Scientist: The target is a bacterial glutathione transferase: MALTLYVDRFWISPYAMSAFVALTEKGAMFETKEIGLDKKEHQQATYLAHTGRIPSLKHDDFWLAESSAIGEYVEERLSGPRIYPADMKERALCREIQAWIRSDFMPLREERATTTIWYERAKSPLSEKAKHAAERLIHGVSQLLKPGQLHLFANWCIADTDLALMLQRLNLNGDVLPVGLKTYAENQWKRPSVRAWNNRQRPPYVAY

The starting minibinder is: MSKELKEAYEKLKEVIEELKKLNLYDIIYHVELKKNGYKLDIYGAKDVDYILGEIKDKKGNLLAQIRYKRK

The two are predicted to dock like this:
Amino acid sequence: MALTLYVDRFWISPYAMSAFVALTEKGAMFETKEIGLDKKEHQQATYLAHTGRIPSLKHDDFWLAESSAIGEYVEERLSGPRIYPADMKERALCREIQAWIRSDFMPLREERATTTIWYERAKSPLSEKAKHAAERLIHGVSQLLKPGQLHLFANWCIADTDLALMLQRLNLNGDVLPVGLKTYAENQWKRPSVRAWNNRQRPPYVAY
Amino acid sequence: MSKELKEAYEKLKEVIEELKKLNLYDIIYHVELKKNGYKLDIYGAKDVDYILGEIKDKKGNLLAQIRYKRK
């Protein structure tokens, strides 16, 4: 039984990171294979992900795309520590948070792209549109996280990583972030699974 | 698994067992090693109940991970 996670060769996709962290925290035995989007490798006939996108998971002959689907699949299919909350309401909120940060905050995500996390920090202050998006994010997250809180819920879950990445777009670029959220994001960033993603010898970035 | 990769895997497990004996629960650490041309990385963190080991080839491709629960 073999698991392969396909990731972007630059290791900057927030969705590939989410899937990588999910598999790592699950204790799965897996390998990674890099896909060069700049080289159109996701368009090769051997890349059978239904979406044609990164990430995808290959489990024997089964192909699955979408990081949240991958996370749910490995939670149900593999033994090991939980990566989604056991409590039904916490689990629903975990999914809500994942969906929310993927569907909202476009001005912030554009001006603080993940290349500003793993390659070169942003060189300009946030625009007014992006500041407003950041303020909405901070407001909503502050209703879920009190100062000193290590996790969104009783135990770590994959939404902690996904949310921490969203907050690190601000924190690592020197944008305004309340101390409690800064501390939360930095604590999440120190988890071994996240550091394994961060600790890559990345090639020079090529825009695609 | 080649003999060289198996030896690297066993070295990784050996080092993790030694780190586990040191009871380093209150610090954040990263240990880097090489064995037979493979890159070995070990991560531990405060408030996390596992140690993570990785084996990578010379190009940095991930070949295997070990998630090892602390006592």

Every structure and outcome discussed here is a computational prediction, not a measurement.

What does Y43I do in the binder's second strand?

Colleague: The modelled interface deteriorates. Isoleucine still rests against the target's Pro192, Arg195 and Ala196, but loses tyrosine's packing and hydrogen bond with Asn199. It probably lacks the reach and polar tip this patch suits.

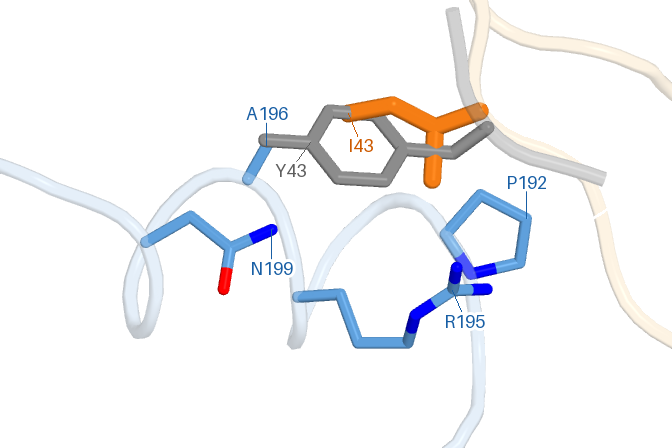
Y43I beside target Pro192, Arg195, Ala196 and Asn199, with the old side chain gray, the new orange and target residues blue. Only one of the repeated predictions is pictured each time, with dashes for its possible hydrogen bonds; a bond that most other predictions lack is treated as absent in the text.

Scientist: What about Y50I and R67L, in strands three and four?

Colleague: The modelled interface deteriorates sharply, and the binder has no reliable placement. Its Tyr50 normally hydrogen-bonds to target Glu25 and the Ser193 backbone, and its Arg67 to the Glu25 backbone. Hydrocarbon side chains cannot make those bonds, though either mutation could be responsible.

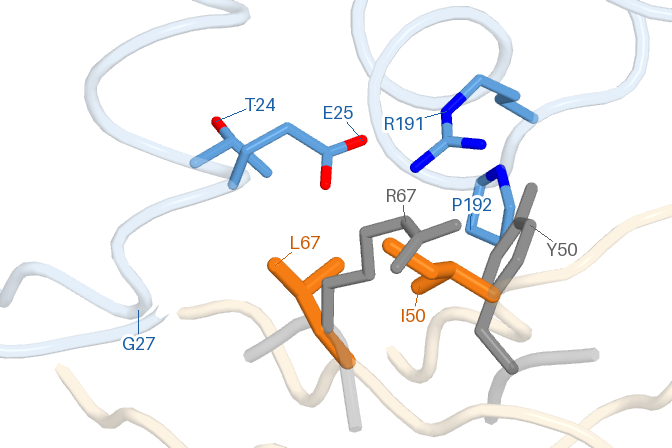
Y50I and R67L near target Glu25, Gly27 and Pro192, with the old binder overlaid on the new pose.

Scientist: And Y9F in the first helix, with L63K in strand four?

Colleague: This pair improves the modelled interface and becomes the running best. Binder Phe9 meets target Met29, where tyrosine has no consistent contact. Leucine at 63 only grazes target Phe30, whereas positively charged lysine forms a salt bridge with Glu31. Either gain may matter.

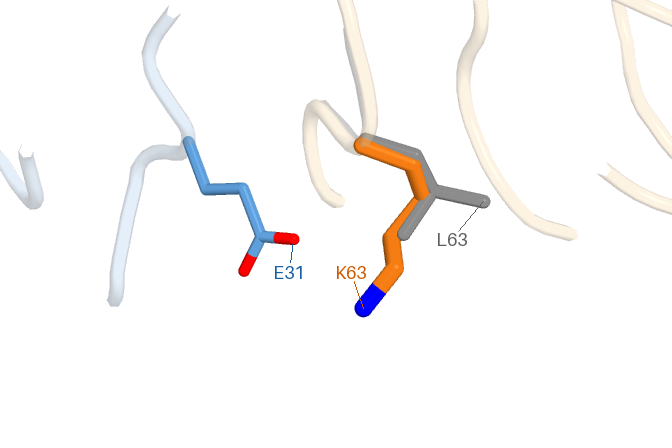
L63K beside target Glu31.

Scientist: Suppose K63F follows?

Colleague: Then the modelled interface deteriorates. Phenylalanine merely brushes target Phe30 and Glu31, and the salt bridge disappears, as does binder Phe9's contact with target Met29. Charge pairing seems more useful here than hydrophobic bulk, so lysine stays.

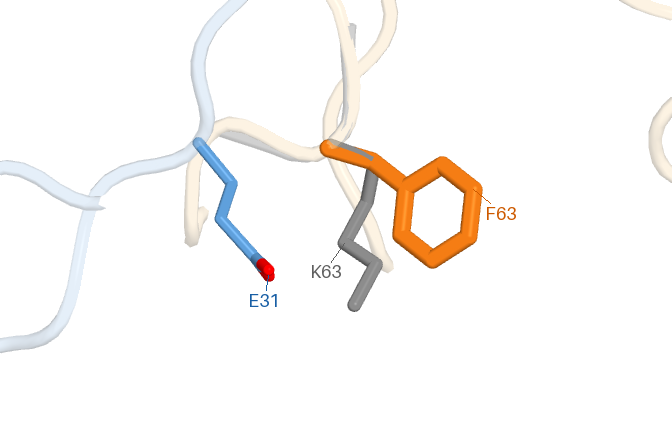
K63F beside target Glu31.

Scientist: How do I28D, in a loop, and K56L, in strand three, fare?

Colleague: The modelled interface improves, and both join the running best. Aspartate largely gives up isoleucine's packing against target Lys190. Leucine loses lysine's bond to the target's Asn199 backbone, but lies against Arg200 without bringing a positive charge close. Relieving that repulsion plausibly helps, although no mutant isolates it.

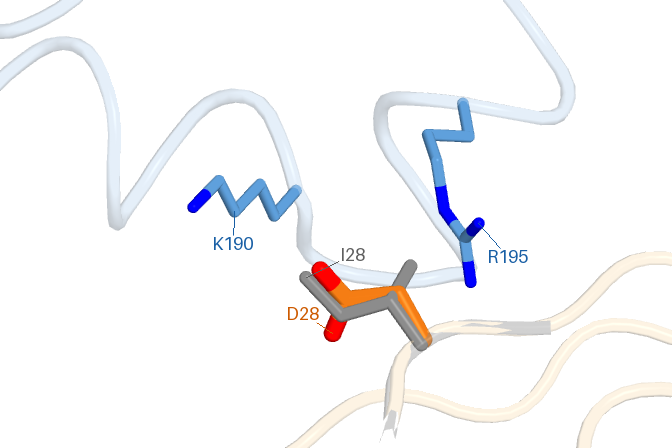
I28D near target Lys190 and Arg195.

Scientist: What of the loop mutations A45I and L62H?

Colleague: The modelled interface holds about level, so neither is kept. Isoleucine adds contact with target Lys190, while histidine reaches Phe20 and bonds to the Phe30 backbone. Binder Tyr29 and Gly44 lose their backbone bonds to target Arg195, perhaps cancelling those gains.

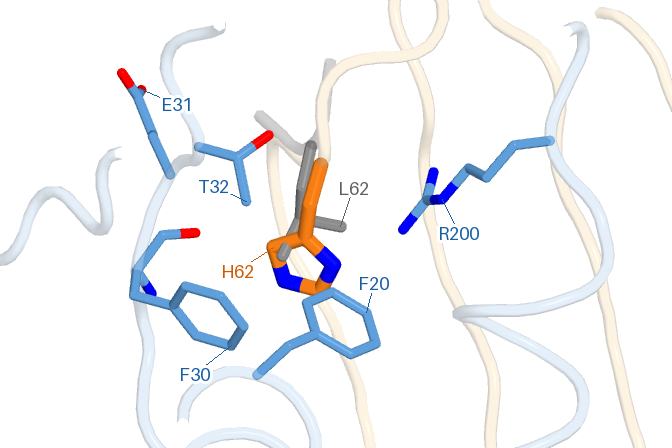
L62H among target Phe20, Phe30 and Thr32.

Scientist: And G44Y with L52F, in strands two and three?

Colleague: Together they make the modelled interface deteriorate greatly. Position 44 keeps its backbone bond to target Arg195, and position 52 still touches Thr24 and Pro192. However, binder Ala45 leaves target Pro192, and binder Tyr50 loses its bond to target Ser193. The larger rings may disturb the surrounding fit.

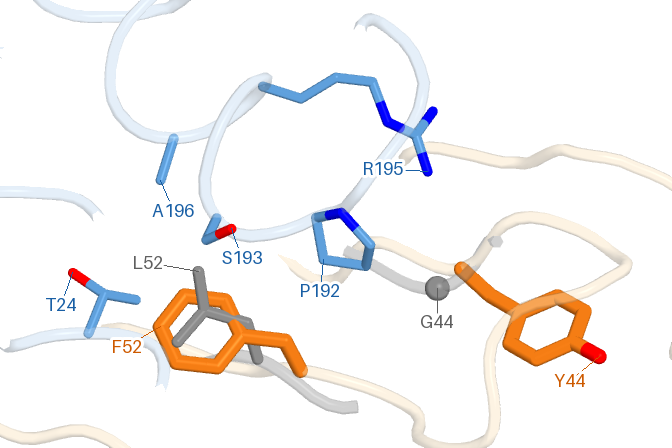
G44Y and L52F near target Thr24, Pro192 and Arg195.

Scientist: What happens with G44P plus Q65S, in strands two and four?

Colleague: The modelled interface deteriorates. Bonds to target Arg195 and Ala28 survive, but the short serine loses glutamine's packing against Thr24 and Phe30. Proline may also strain the strand, so the cause stays open.

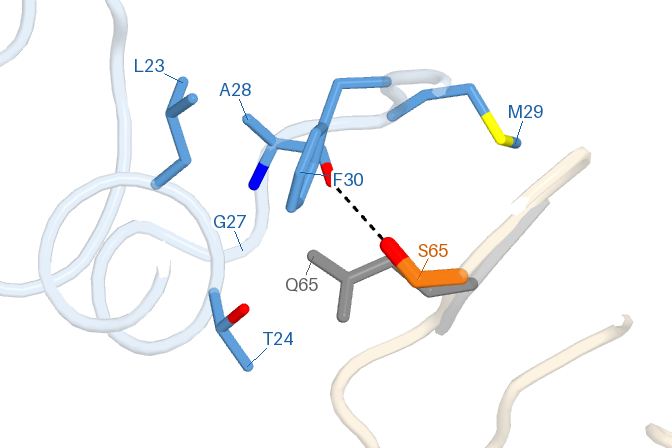
Q65S near target Thr24, Ala28 and Phe30.

Scientist: How about Y43F with L62Y?

Colleague: That brings a large deterioration in the modelled interface. Phenylalanine preserves the packing but lacks the hydroxyl to bond with target Asn199. Binder Tyr62 adds contacts with target Phe20 and Arg200, while its neighbor Asn61 lets go of target Thr32. Both losses could contribute.

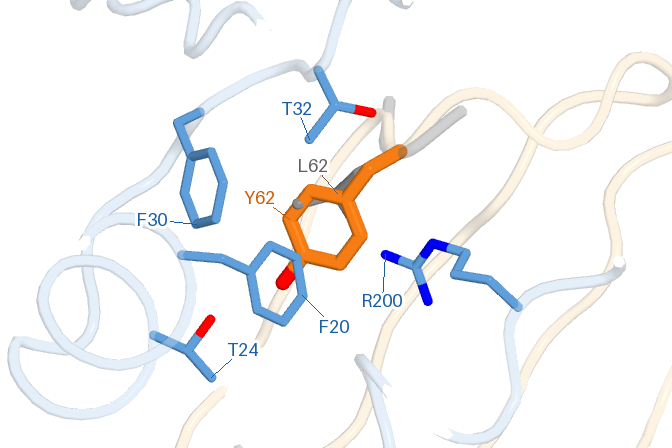
L62Y among target Phe20, Phe30, Thr32 and Arg200.

Scientist: And Y50K with E54D, both in strand three?

Colleague: The modelled interface deteriorates severely, leaving the binder's position uncertain. Lysine removes the ring that lies against target Glu25 and Pro192, and aspartate shortens the acid that pairs with target Arg200. Their separate effects are unknown.

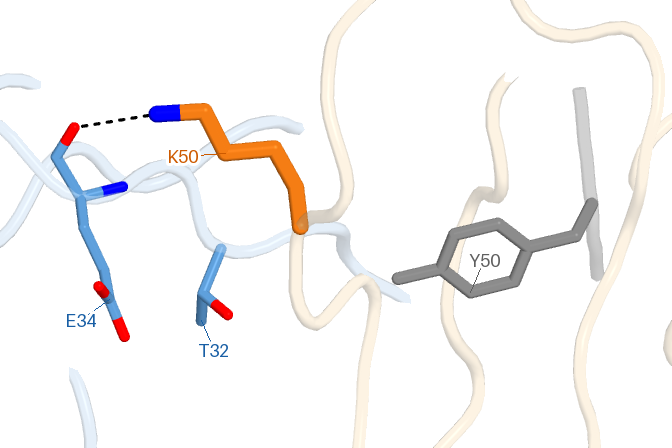
Y50K with target Thr32 and Glu34, the old binder overlaid on the new pose.

Scientist: What does A45M do alone?

Colleague: It makes the modelled interface deteriorate. Alanine touches only target Pro192; methionine also reaches Lys190 and Arg191, while binder Val48 loses contact with that arginine. The contacts do not clearly explain the result.

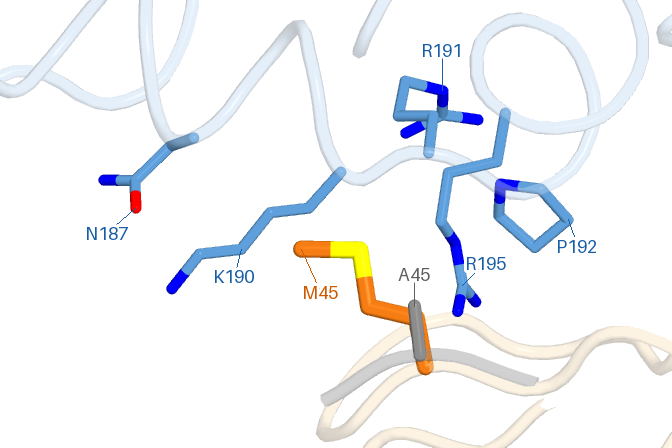
A45M near target Lys190, Arg191 and Pro192.

Scientist: What about K63R and Q65W?

Colleague: The modelled interface deteriorates markedly. Arginine keeps the charge yet loses the salt bridge to target Glu31. Tryptophan lies across target Gly27, Ala28 and Met29 without glutamine's bond to the Ala28 backbone. Its bulk might unsettle the strand, but the mutations cannot be separated.

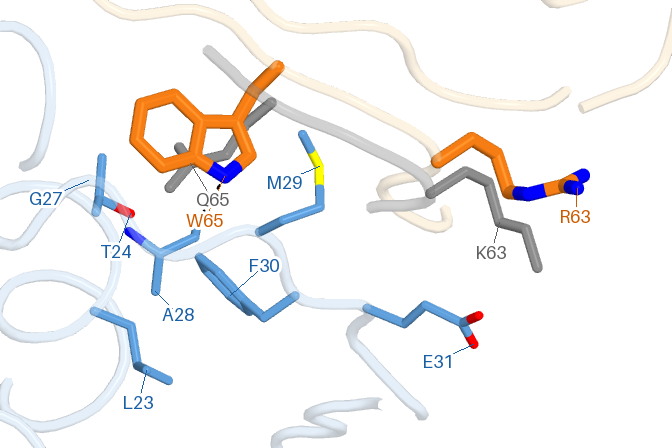
K63R and Q65W along target Gly27, Ala28, Met29 and Glu31.

Scientist: And Q65N by itself?

Colleague: The modelled interface improves, giving a new running best. One carbon shorter, asparagine gives up packing against target Thr24 but bonds to the backbones of both Ala28 and Phe30, where glutamine bonds only to Ala28. The shorter amide apparently fits this loop more closely.

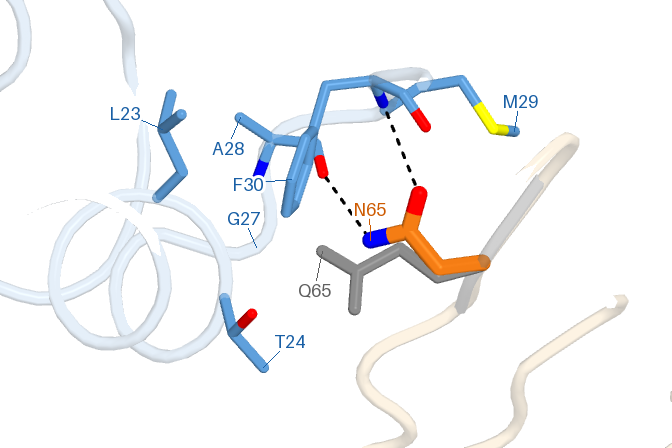
Q65N near target Thr24, Ala28 and Phe30.

Scientist: How does Y43F fare alongside the loop mutation K59Y?

Colleague: The modelled interface deteriorates steeply, with no dependable pose. Binder Lys59 only skims target Glu34, whereas binder Tyr43 bonds to target Asn199. The missing hydroxyl is again a suspect, but Y43I loses it at less cost, so it may not be the whole explanation.

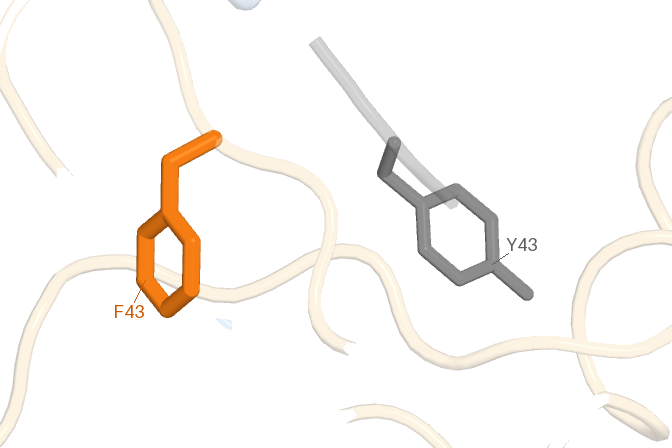
Y43F, with the old binder overlaid on the new pose and no target residue near enough to draw.

Scientist: What about V48Q, in a loop, with N65L?

Colleague: Here the modelled interface deteriorates heavily. Glutamine keeps valine's contact with target Pro192 and adds bonds to Arg191 and the Asn187 backbone. Leucine touches target Thr24, Gly27 and Phe30 but cannot replace asparagine's bonds to the backbone, a loss that may outweigh the gains.

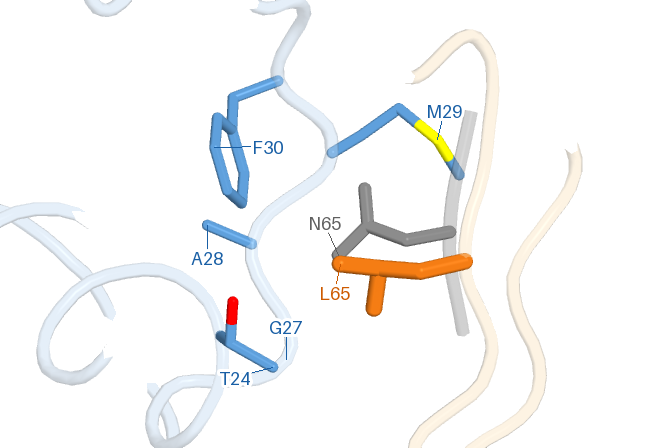
N65L near target Thr24, Gly27 and Phe30.

Scientist: And A64S with N65Q, neighbors in strand four?

Colleague: The modelled interface deteriorates. Serine, like alanine, hardly reaches target Met29 and Phe30. Glutamine bonds to target Thr24 instead of the Ala28 and Phe30 backbones, which fits the earlier preference for asparagine, although serine could contribute.

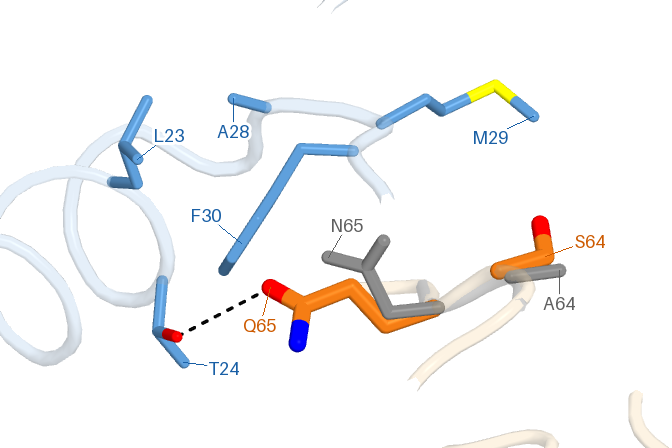
A64S and N65Q near target Thr24, Ala28, Met29 and Phe30.

Scientist: What does L62R do?

Colleague: It leaves the modelled interface essentially unchanged, and leucine stays. The backbone bonds with target Thr32 persist. Arginine adds a bond to target Thr24 but approaches the positively charged Arg200, possibly an even trade.

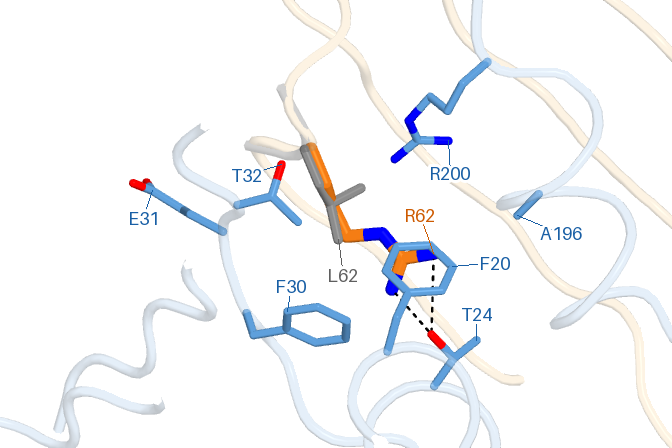
L62R among target Thr24, Phe30, Thr32 and Arg200.

Scientist: Which design is best overall?

Colleague: The one carrying Y9F, I28D, K56L, L63K and Q65N. Its modelled interface is confidently predicted and improves greatly on the start. Its sequence is: MSKELKEAFEKLKEVIEELKKLNLYDIDYHVELKKNGYKLDIYGAKDVDYILGEILDKKGNLKANIRYKRK

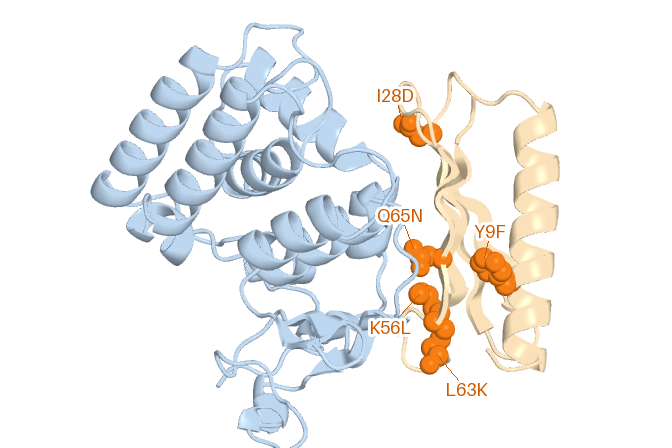
The final complex, with the target pale blue, the binder pale orange and side chains that differ from the start as orange spheres.

Scientist: So what does this target want from a binder?

Colleague: The predictions favor tyrosines at binder positions 43 and 50, packing around target Pro192 while bonding to Asn199, Glu25 and Ser193. Nearby, they favor keeping the binder's compact Gly44, Ala45, Val48 and Leu52. Target Arg200 suits an acid at binder position 54 and probably an uncharged neighbor at 56.

Along the target's stretch from Glu25 to Thr32, they favor binder Arg67 paired with target Glu25, binder Lys63 with target Glu31, and a short amide at 65 bonding to the backbone. Position 62 holds target Thr32 through its own backbone and tolerates some variety.

They argue against removing the hydrogen-bonding groups at 43, 50 and 65, dropping the lysine at 63, or adding bulk around target Pro192, even when that bulk makes extra contacts.